A binder for this site on an Hpt domain protein from Rhodobacterales has to cover hydrophobic side chains without stranding the charges around them. The target's helices present Leu10, Val14, Val22, Leu25, Phe26 and Phe52 among Arg6, Glu13, Asp18, Asp21 and Glu29, with polar His51 and Asn59 also exposed. All structures and binding outcomes here are computed, and none has been tested experimentally.

Target sequence: MIDWERIEDLRREVGHKDFADVVALFFEEIDSSLPGSLDLTEPDEIRDLLHFIRGSALNLGFFELARLCEPDFFTMETGLSVEKIRPYFERLRRSYERAKAVYFQNMTL

Starting nanobody: DVQLQESGGGLVQAGGSLRLSCAASGSSGRFLLMGWWRQAPGKEREFVARIALGRRTRLADSVKGRFTISIDSAENTLALQMNRLKPEDTAVYYCFALLDGSYWGQGTQVTVSS

Co-folded model of the target and the binder:
Amino acid sequence: MIDWERIEDLRREVGHKDFADVVALFFEEIDSSLPGSLDLTEPDEIRDLLHFIRGSALNLGFFELARLCEPDFFTMETGLSVEKIRPYFERLRRSYERAKAVYFQNMTL
Amino acid sequence: DVQLQESGGGLVQAGGSLRLSCAASGSSGRFLLMGWWRQAPGKEREFVARIALGRRTRLADSVKGRFTISIDSAENTLALQMNRLKPEDTAVYYCFALLDGSYWGQGTQVTVSS
Repeated sequence: MIDWERIEDLRREVGHKDFADVVALFFEEIDSSLPGSLDLTEPDEIRDLLHFIRGSALNLGFFELARLCEPDFFTMETGLSVEKIRPYFERLRRSYERAKAVYFQNMTL
Repeated sequence: DVQLQESGGGLVQAGGSLRLSCAASGSSGRFLLMGWWRQAPGKEREFVARIALGRRTRLADSVKGRFTISIDSAENTLALQMNRLKPEDTAVYYCFALLDGSYWGQGTQVTVSS
């Protein structure tokens, strides 16, 4: 699910000509970061990754992904348990991939 | 909250150099993206350069090889080094940042005389 009003605001703010490049930047960074998330062991690395994904999600209107990346949600869902962190990041990845697919489906023009 | 303040603009002859700075203040947290857009009189605002996560850079084709974007090691200041300036570079240069939304500076005038 996407907040299309936020996407249109972002397009207006950065300019129509440059919007696709900014969105591509967010996708490239998330795509490069998520495969390694399953091996993260350092709390600071996890926090930094979630901060980045949450901010990207908010700017793209990916509001489910943004909610999943909230620090309180991460803590409550995983209890900081190593066994629960992998399923959490798999859920994050699925939310991201679904939202990205919807974004591209509506980007036919 | 978040406030962006540009500095370093001015008048320079063609072929000269300027260094723009943007100081960020207000809300905590690392910016996802910071960059520079510019607007010449009678034209739409256009992208100049951006840096993501303090390390991934992109520059507009019209400034590649002439401009460099960086973040000061103090992590509070974005910089744009502009070399071999041309009259076409004349514009108001705006600092831009993405965090939980978008933030713009007030702009600094760059004028390149022939």

Numbering is sequential along each chain and follows no antibody scheme. Initially, the binder's Leu32 and Leu98 rest against target Phe26, its Trp37 and Phe96 cover Val14, and its Arg56 and Arg58 pair with acidic residues. Each step mutates the incumbent, the best design so far, and is compared with it.

## Step 1: positions 29 and 50

For Gly29→Trp + Arg50→Phe, the predicted binding verdict is favorable. In CDR1, Gly29 only grazes target His51, whereas Trp29 packs against Asp48 and His51 and hydrogen-bonds to the histidine. In CDR2, position 50 shifts from target Leu25 to Val22. Both rings plausibly bury more surface, though their contributions are not separated. Both carry forward.

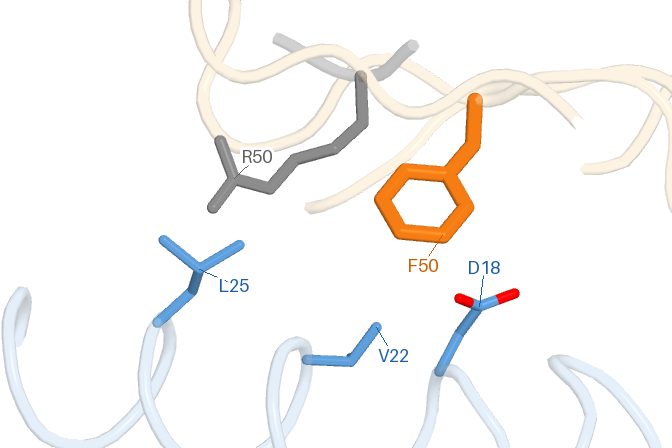
Arg50→Phe near target Asp18, Val22 and Leu25, with the old side chain gray, the new one orange and target residues blue. In every panel, a dashed line is a polar contact in that particular model; a bond that most other predictions lack is treated as absent in the text.

## Step 2: positions 98 and 101

Variant Leu98→Phe + Gly101→Asp shows a large loss in predicted affinity. In the incumbent's CDR3, Leu98 sits against target Leu10, Phe26 and Asn59, while Gly101 skims Arg6 and Asn59. Either larger residue might crowd this region, but the variant has no reliable pose to inspect.

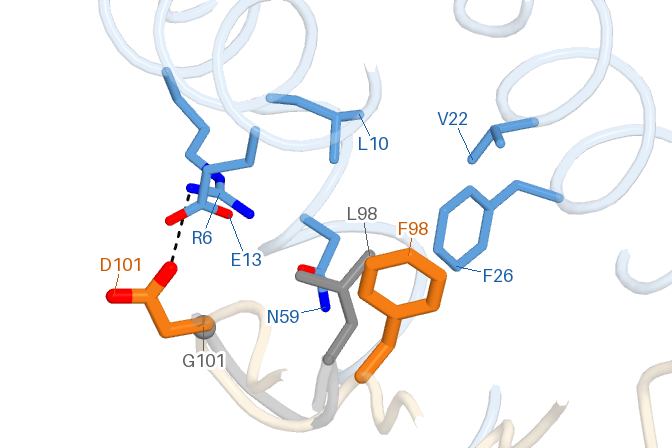
Leu98→Phe + Gly101→Asp near target Arg6, Leu10, Phe26 and Asn59.

## Step 3: positions 33 and 102

The computed binding outcome for Leu33→Ile + Ser102→Phe is a heavy loss. Leu33 originally touches target Val22, and Ser102 hydrogen-bonds to Arg6 and Glu13. A phenyl ring cannot make those bonds, although the uncertain pose leaves the cause open.

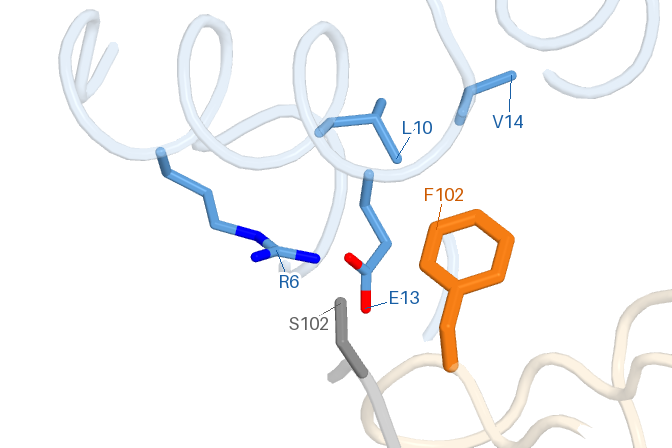
Ser102→Phe near target Arg6, Leu10 and Glu13.

## Step 4: position 53

Here Leu53→Trp raises predicted binding. Leu53 lies against target Glu29 and Phe52, while the indole spans His51 and Phe52, and binder Arg30 gains a backbone hydrogen bond with His51. A broad ring appears well matched to these neighboring target rings. Trp53 joins the incumbent.

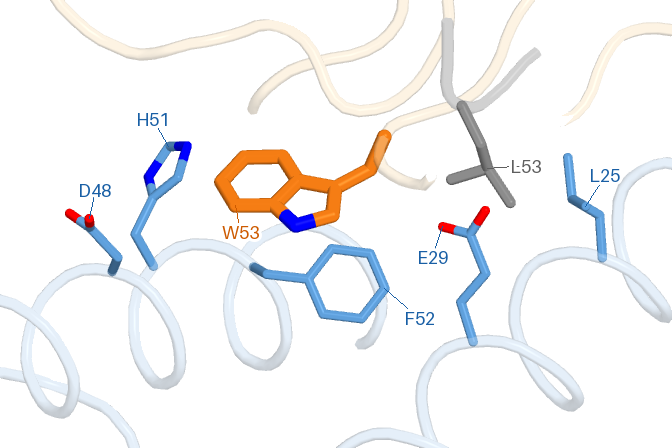
Leu53→Trp near target Glu29, His51 and Phe52.

## Step 5: position 102

Ser102→Gln strongly disfavors binding in the model. Hydrogen bonds to target Arg6 and Glu13 give way to packing on Leu10 and Glu13. Farther off, binder Trp29 leaves His51 and Arg58 trades Asp21 for Glu28, suggesting that the longer side chain shifts the binder in this background.

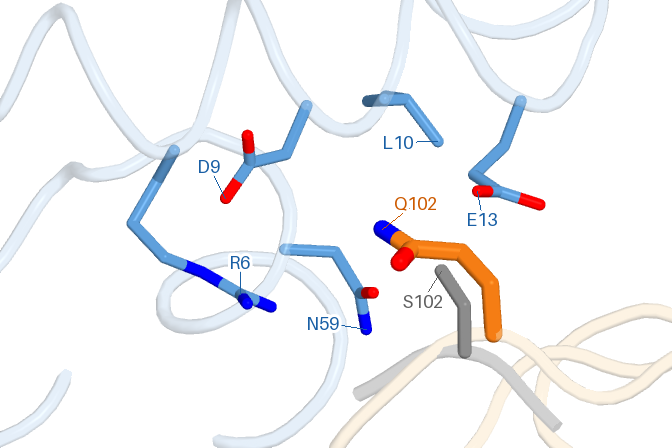
Ser102→Gln near target Arg6, Leu10 and Glu13.

## Step 6: positions 33 and 56

For Leu33→Ile + Arg56→Gly, the computed verdict is very unfavorable. Ile33 gains packing on target Leu25 and Phe26, and position 56 swaps its Glu28 salt bridge for a backbone hydrogen bond with Glu29. Losses elsewhere may outweigh this, as binder Arg30, Ser102 and Trp104 release His51, Arg6 and Glu13, respectively.

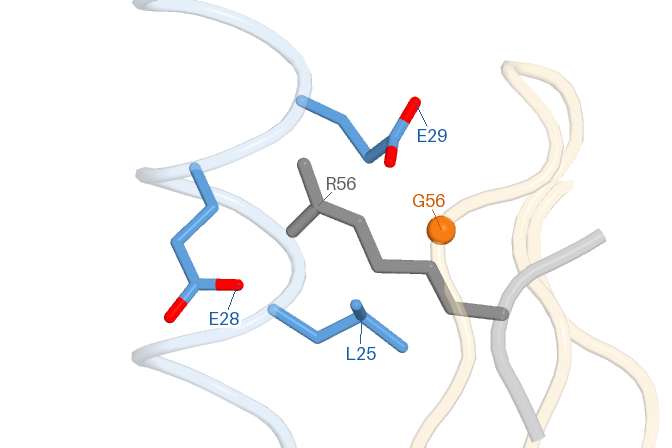
Arg56→Gly near target Leu25, Glu28 and Glu29.

## Step 7: positions 99 and 100

Variant Leu99→Asn + Asp100→Glu loses predicted affinity. Position 99 keeps its backbone hydrogen bond with target Asn59, and the longer Glu100 forms a salt bridge with Arg54 and contacts Arg6 and Leu58. These additions apparently fail to compensate as binder Trp29 loses His51, Ser102 loses Arg6 and Trp104 loses Glu13.

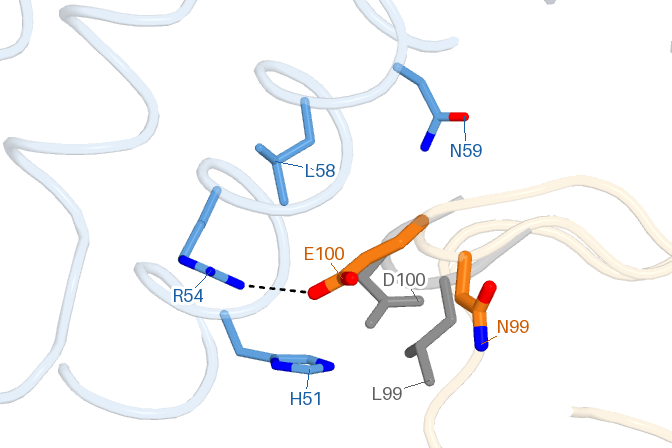
Leu99→Asn + Asp100→Glu near target Arg54, Leu58 and Asn59.

## Step 8: positions 50 and 56

The modelled binding outcome for Phe50→Trp + Arg56→Ser is a gain. Phe50 by now rests on target Leu25, whereas Trp50 covers Asp21, Val22 and Leu25. Ser56 gives up the Glu28 salt bridge and sits at the fringe of the interface. Wider nonpolar coverage may more than replace an exposed ion pair. Both mutations are kept.

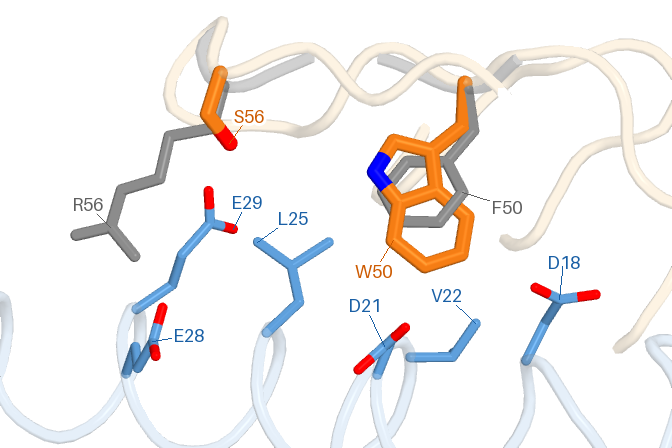
Phe50→Trp + Arg56→Ser near target Asp21, Val22, Leu25 and Glu28.

## Step 9: positions 54 and 101

Here Gly54→Ala + Gly101→Asp sharply lowers predicted binding. Asp101 forms a salt bridge with target Arg6, but Ala54 lacks glycine's backbone hydrogen bond with Glu29. Binder Trp29 also leaves Arg47 and His51, and Arg30 releases His51. Either glycine may permit a loop shape that a side chain disturbs.

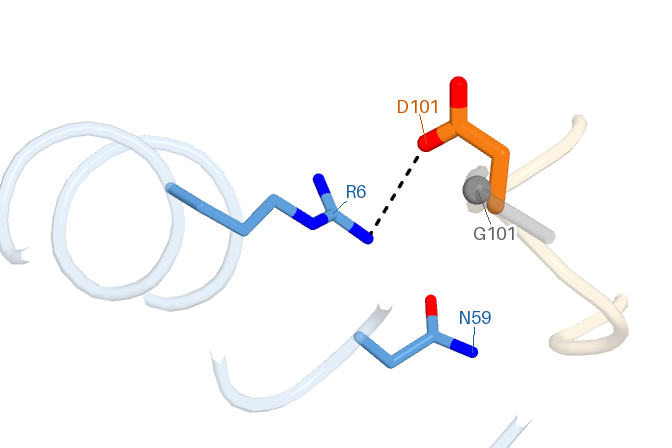
Gly101→Asp near target Arg6 and Asn59.

## Step 10: positions 50 and 98

Trp50→His + Leu98→Val weighs heavily against predicted binding. Both mutations shrink residues that cover hydrophobic surface, at target Val22 and Leu25 and at Leu10 and Phe26, respectively. Underpacking is a plausible cause, but no dependable complex emerges.

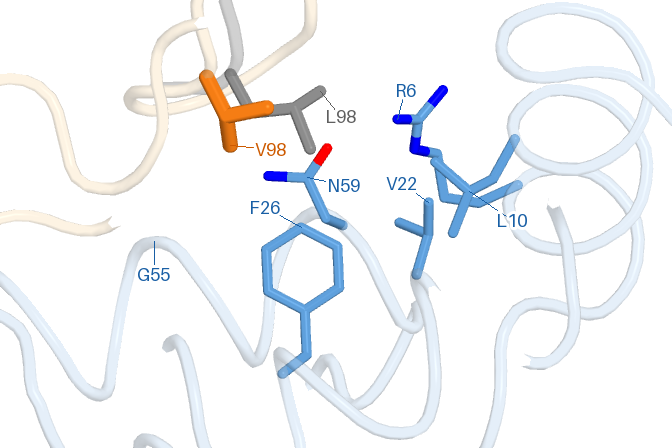
Leu98→Val near target Leu10, Phe26 and Asn59.

## Step 11: positions 33 and 98

For Leu33→Phe + Leu98→Tyr, the predicted verdict is strongly unfavorable. Rings replace a leucine that brushes target Leu25 and another seated on Leu10 and Phe26. As with Phe98, the pose is unresolved, which hints at limited room without isolating either mutation.

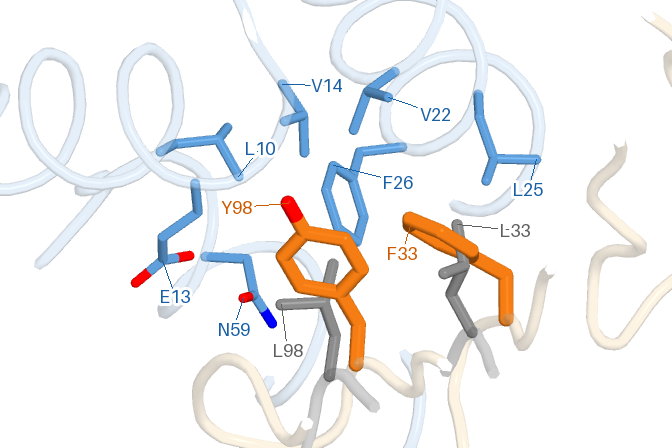
Leu33→Phe + Leu98→Tyr near target Leu10, Leu25 and Phe26.

## Step 12: position 98

Variant Leu98→Val suffers a large drop in computed affinity. The shorter valine touches target Phe26 and Asn59 but no longer reaches Leu10. Binder Leu32 also loses Phe26, and Arg30 and Trp53 lose His51. Leaving Leu10 uncovered may unsettle the wider interface.

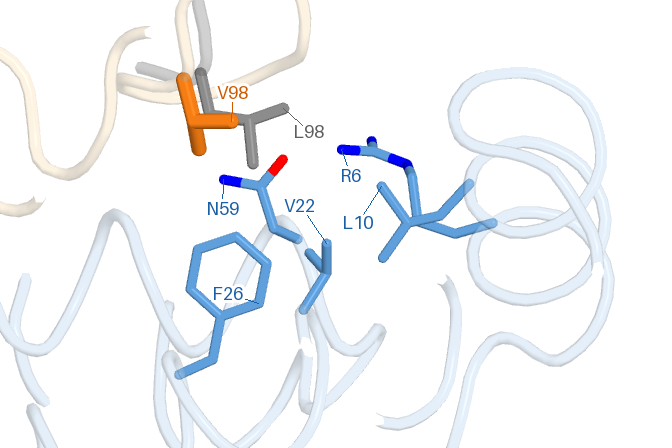
Leu98→Val near target Leu10, Phe26 and Asn59.

## Step 13: positions 29 and 50

The predicted binding outcome for Trp29→Ser + Trp50→Arg is a severe loss. The mutations remove the indoles covering target Arg47 and His51 and the patch from Asp21 to Leu25. Polar replacements probably bury less surface, although the binder cannot be placed with confidence.

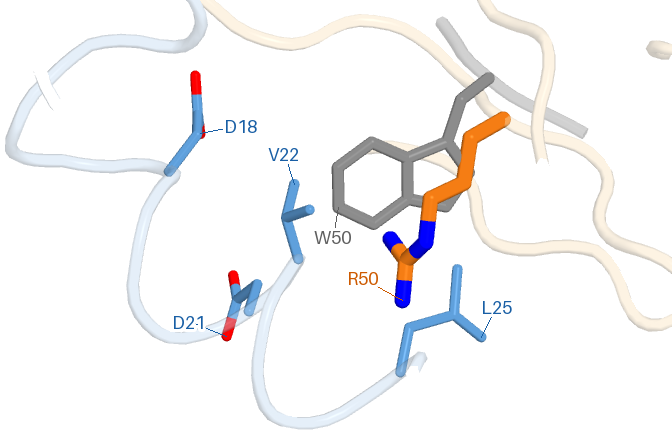
Trp50→Arg near target Asp21, Val22 and Leu25.

## Step 14: positions 98 and 102

Here Leu98→Thr + Ser102→Asp greatly lowers modelled binding, leaving no trustworthy pose. Threonine brings a hydroxyl toward nonpolar target Leu10 and Phe26, while aspartate puts negative charge where serine bonds to Glu13. Either mismatch could contribute.

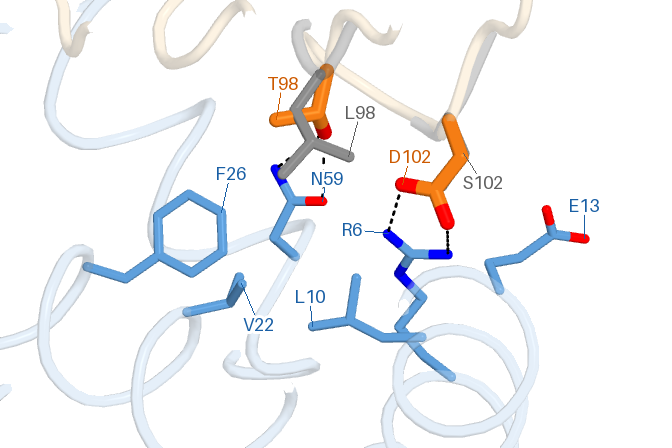
Leu98→Thr + Ser102→Asp near target Leu10, Glu13 and Phe26.

## Step 15: positions 53 and 99

Trp53→Ile + Leu99→Gln disfavors predicted binding. Gln99 preserves the backbone hydrogen bond with target Asn59, but Ile53 loses His51 and only skims Glu29 and Phe52. The binder's CDR1 also sheds contacts with Arg47, His51 and Gly55. Together with step 4, this points to the missing ring.

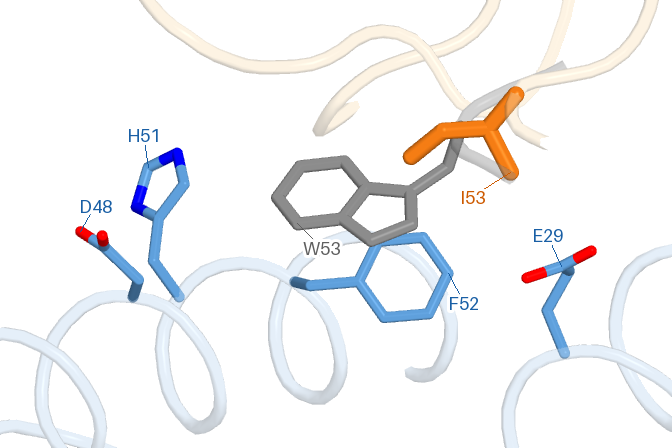
Trp53→Ile near target Glu29, His51 and Phe52.

## Step 16: position 102

For Ser102→Gln on the current incumbent, the computed verdict is again very unfavorable. Glutamine gives up serine's bonds to target Arg6 and Glu13, packs on Glu13 and hydrogen-bonds to Asn59. Meanwhile binder Trp29 loses Arg47 and Trp53 loses His51, so the local fit seems to come at a distant cost.

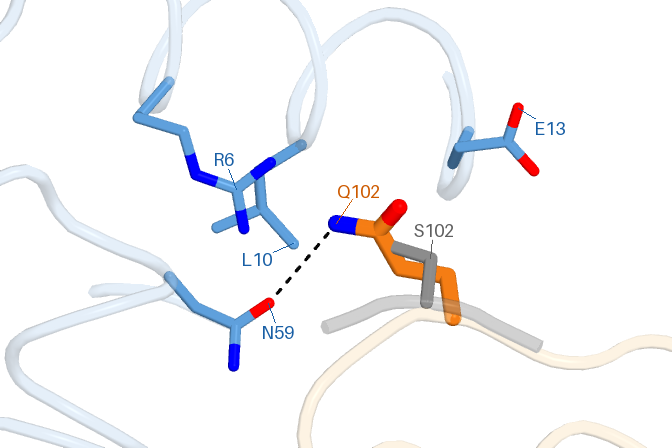
Ser102→Gln near target Arg6, Glu13 and Asn59.

## Step 17: positions 29 and 50

Variant Trp29→Gly + Trp50→Arg shows a steep fall in predicted affinity. Restoring the starting residues removes the rings over target His51 and Leu25, and no credible pose remains. The starting design does dock with these residues, so later mutations may have increased reliance on the rings.

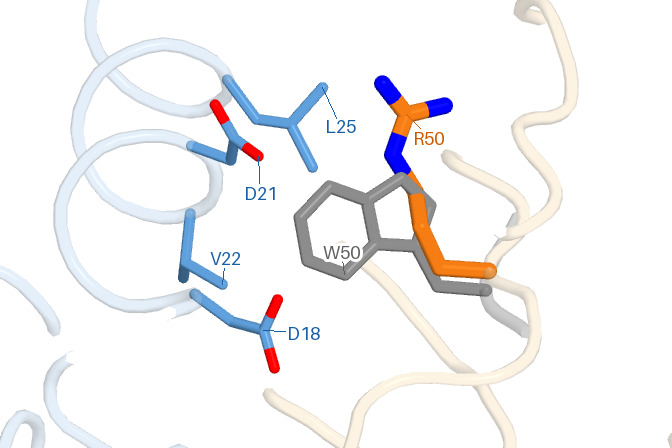
Trp50→Arg near target Asp21, Val22 and Leu25.

## Step 18: positions 98 and 102

The predicted binding outcome for Leu98→Val + Ser102→Gln is a gain, although each mutation alone causes a large loss. Val98 withdraws from target Leu10 and only grazes Phe26 and Asn59, while Gln102 packs on Leu10 and Glu13 and hydrogen-bonds to Asn59. Binder Asp100 and Trp104 add hydrogen bonds with Arg6 and Glu13, respectively. Valine probably makes room for glutamine, which takes over covering Leu10. The pair is retained.

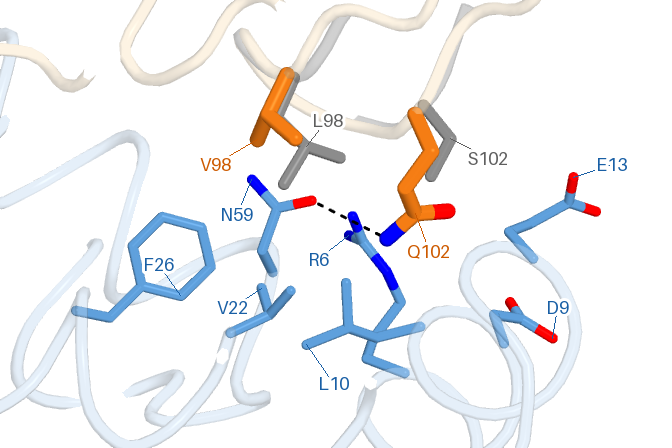
Leu98→Val + Ser102→Gln near target Leu10, Glu13, Phe26 and Asn59.

## Step 19: positions 52 and 53

Here Ala52→Lys + Trp53→Phe drastically lowers predicted binding. A long, charged side chain replaces the methyl resting on target Leu25, and a smaller ring faces His51 and Phe52. Crowding or lost coverage could be responsible, but the pose is too uncertain to tell.

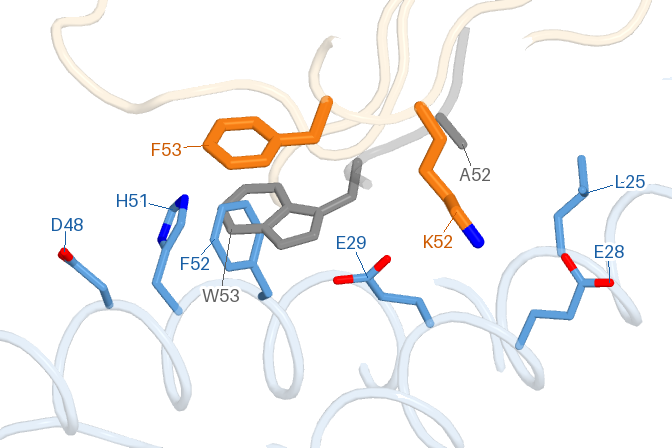
Ala52→Lys + Trp53→Phe near target Leu25, His51 and Phe52.

## What the target asks of a binder

The best design comes from step 18, with a confidently modelled interface and far better predicted binding than the start. It carries Gly29→Trp + Arg50→Trp + Leu53→Trp + Arg56→Ser + Leu98→Val + Ser102→Gln.

Final nanobody: DVQLQESGGGLVQAGGSLRLSCAASGSSWRFLLMGWWRQAPGKEREFVAWIAWGRSTRLADSVKGRFTISIDSAENTLALQMNRLKPEDTAVYYCFAVLDGQYWGQGTQVTVSS

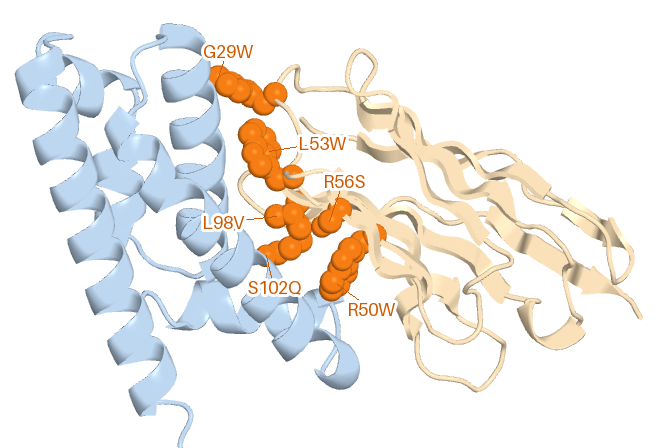
The final complex, with the target pale blue, the binder pale orange and side chains that differ from the start as orange spheres.

The predictions favor broad aromatic side chains at binder position 29 against target Arg47 and His51, at 50 over Asp21, Val22 and Leu25, and at 53 against His51 and Phe52. Only Trp53 is shown to help on its own. Binder Leu32 on Phe26 and Phe52, and Trp37 and Phe96 on Val14, persist but are never varied. Positions 98 and 102 work as a pair that keeps target Leu10 covered, with valine plus glutamine preferred to leucine plus serine. Backbone hydrogen bonds link binder positions 30, 54, 99 and 100 to His51, Glu29, Asn59 and Arg6, respectively.

The predictions argue against shrinking the tryptophans or changing only one of positions 98 and 102. Variants with a ring at 98, lysine at 52, a replacement for Leu33 or a side chain at 54 or 101 also fare poorly, though each includes a second mutation. New salt bridges appear to offer little when packing around target His51 is lost.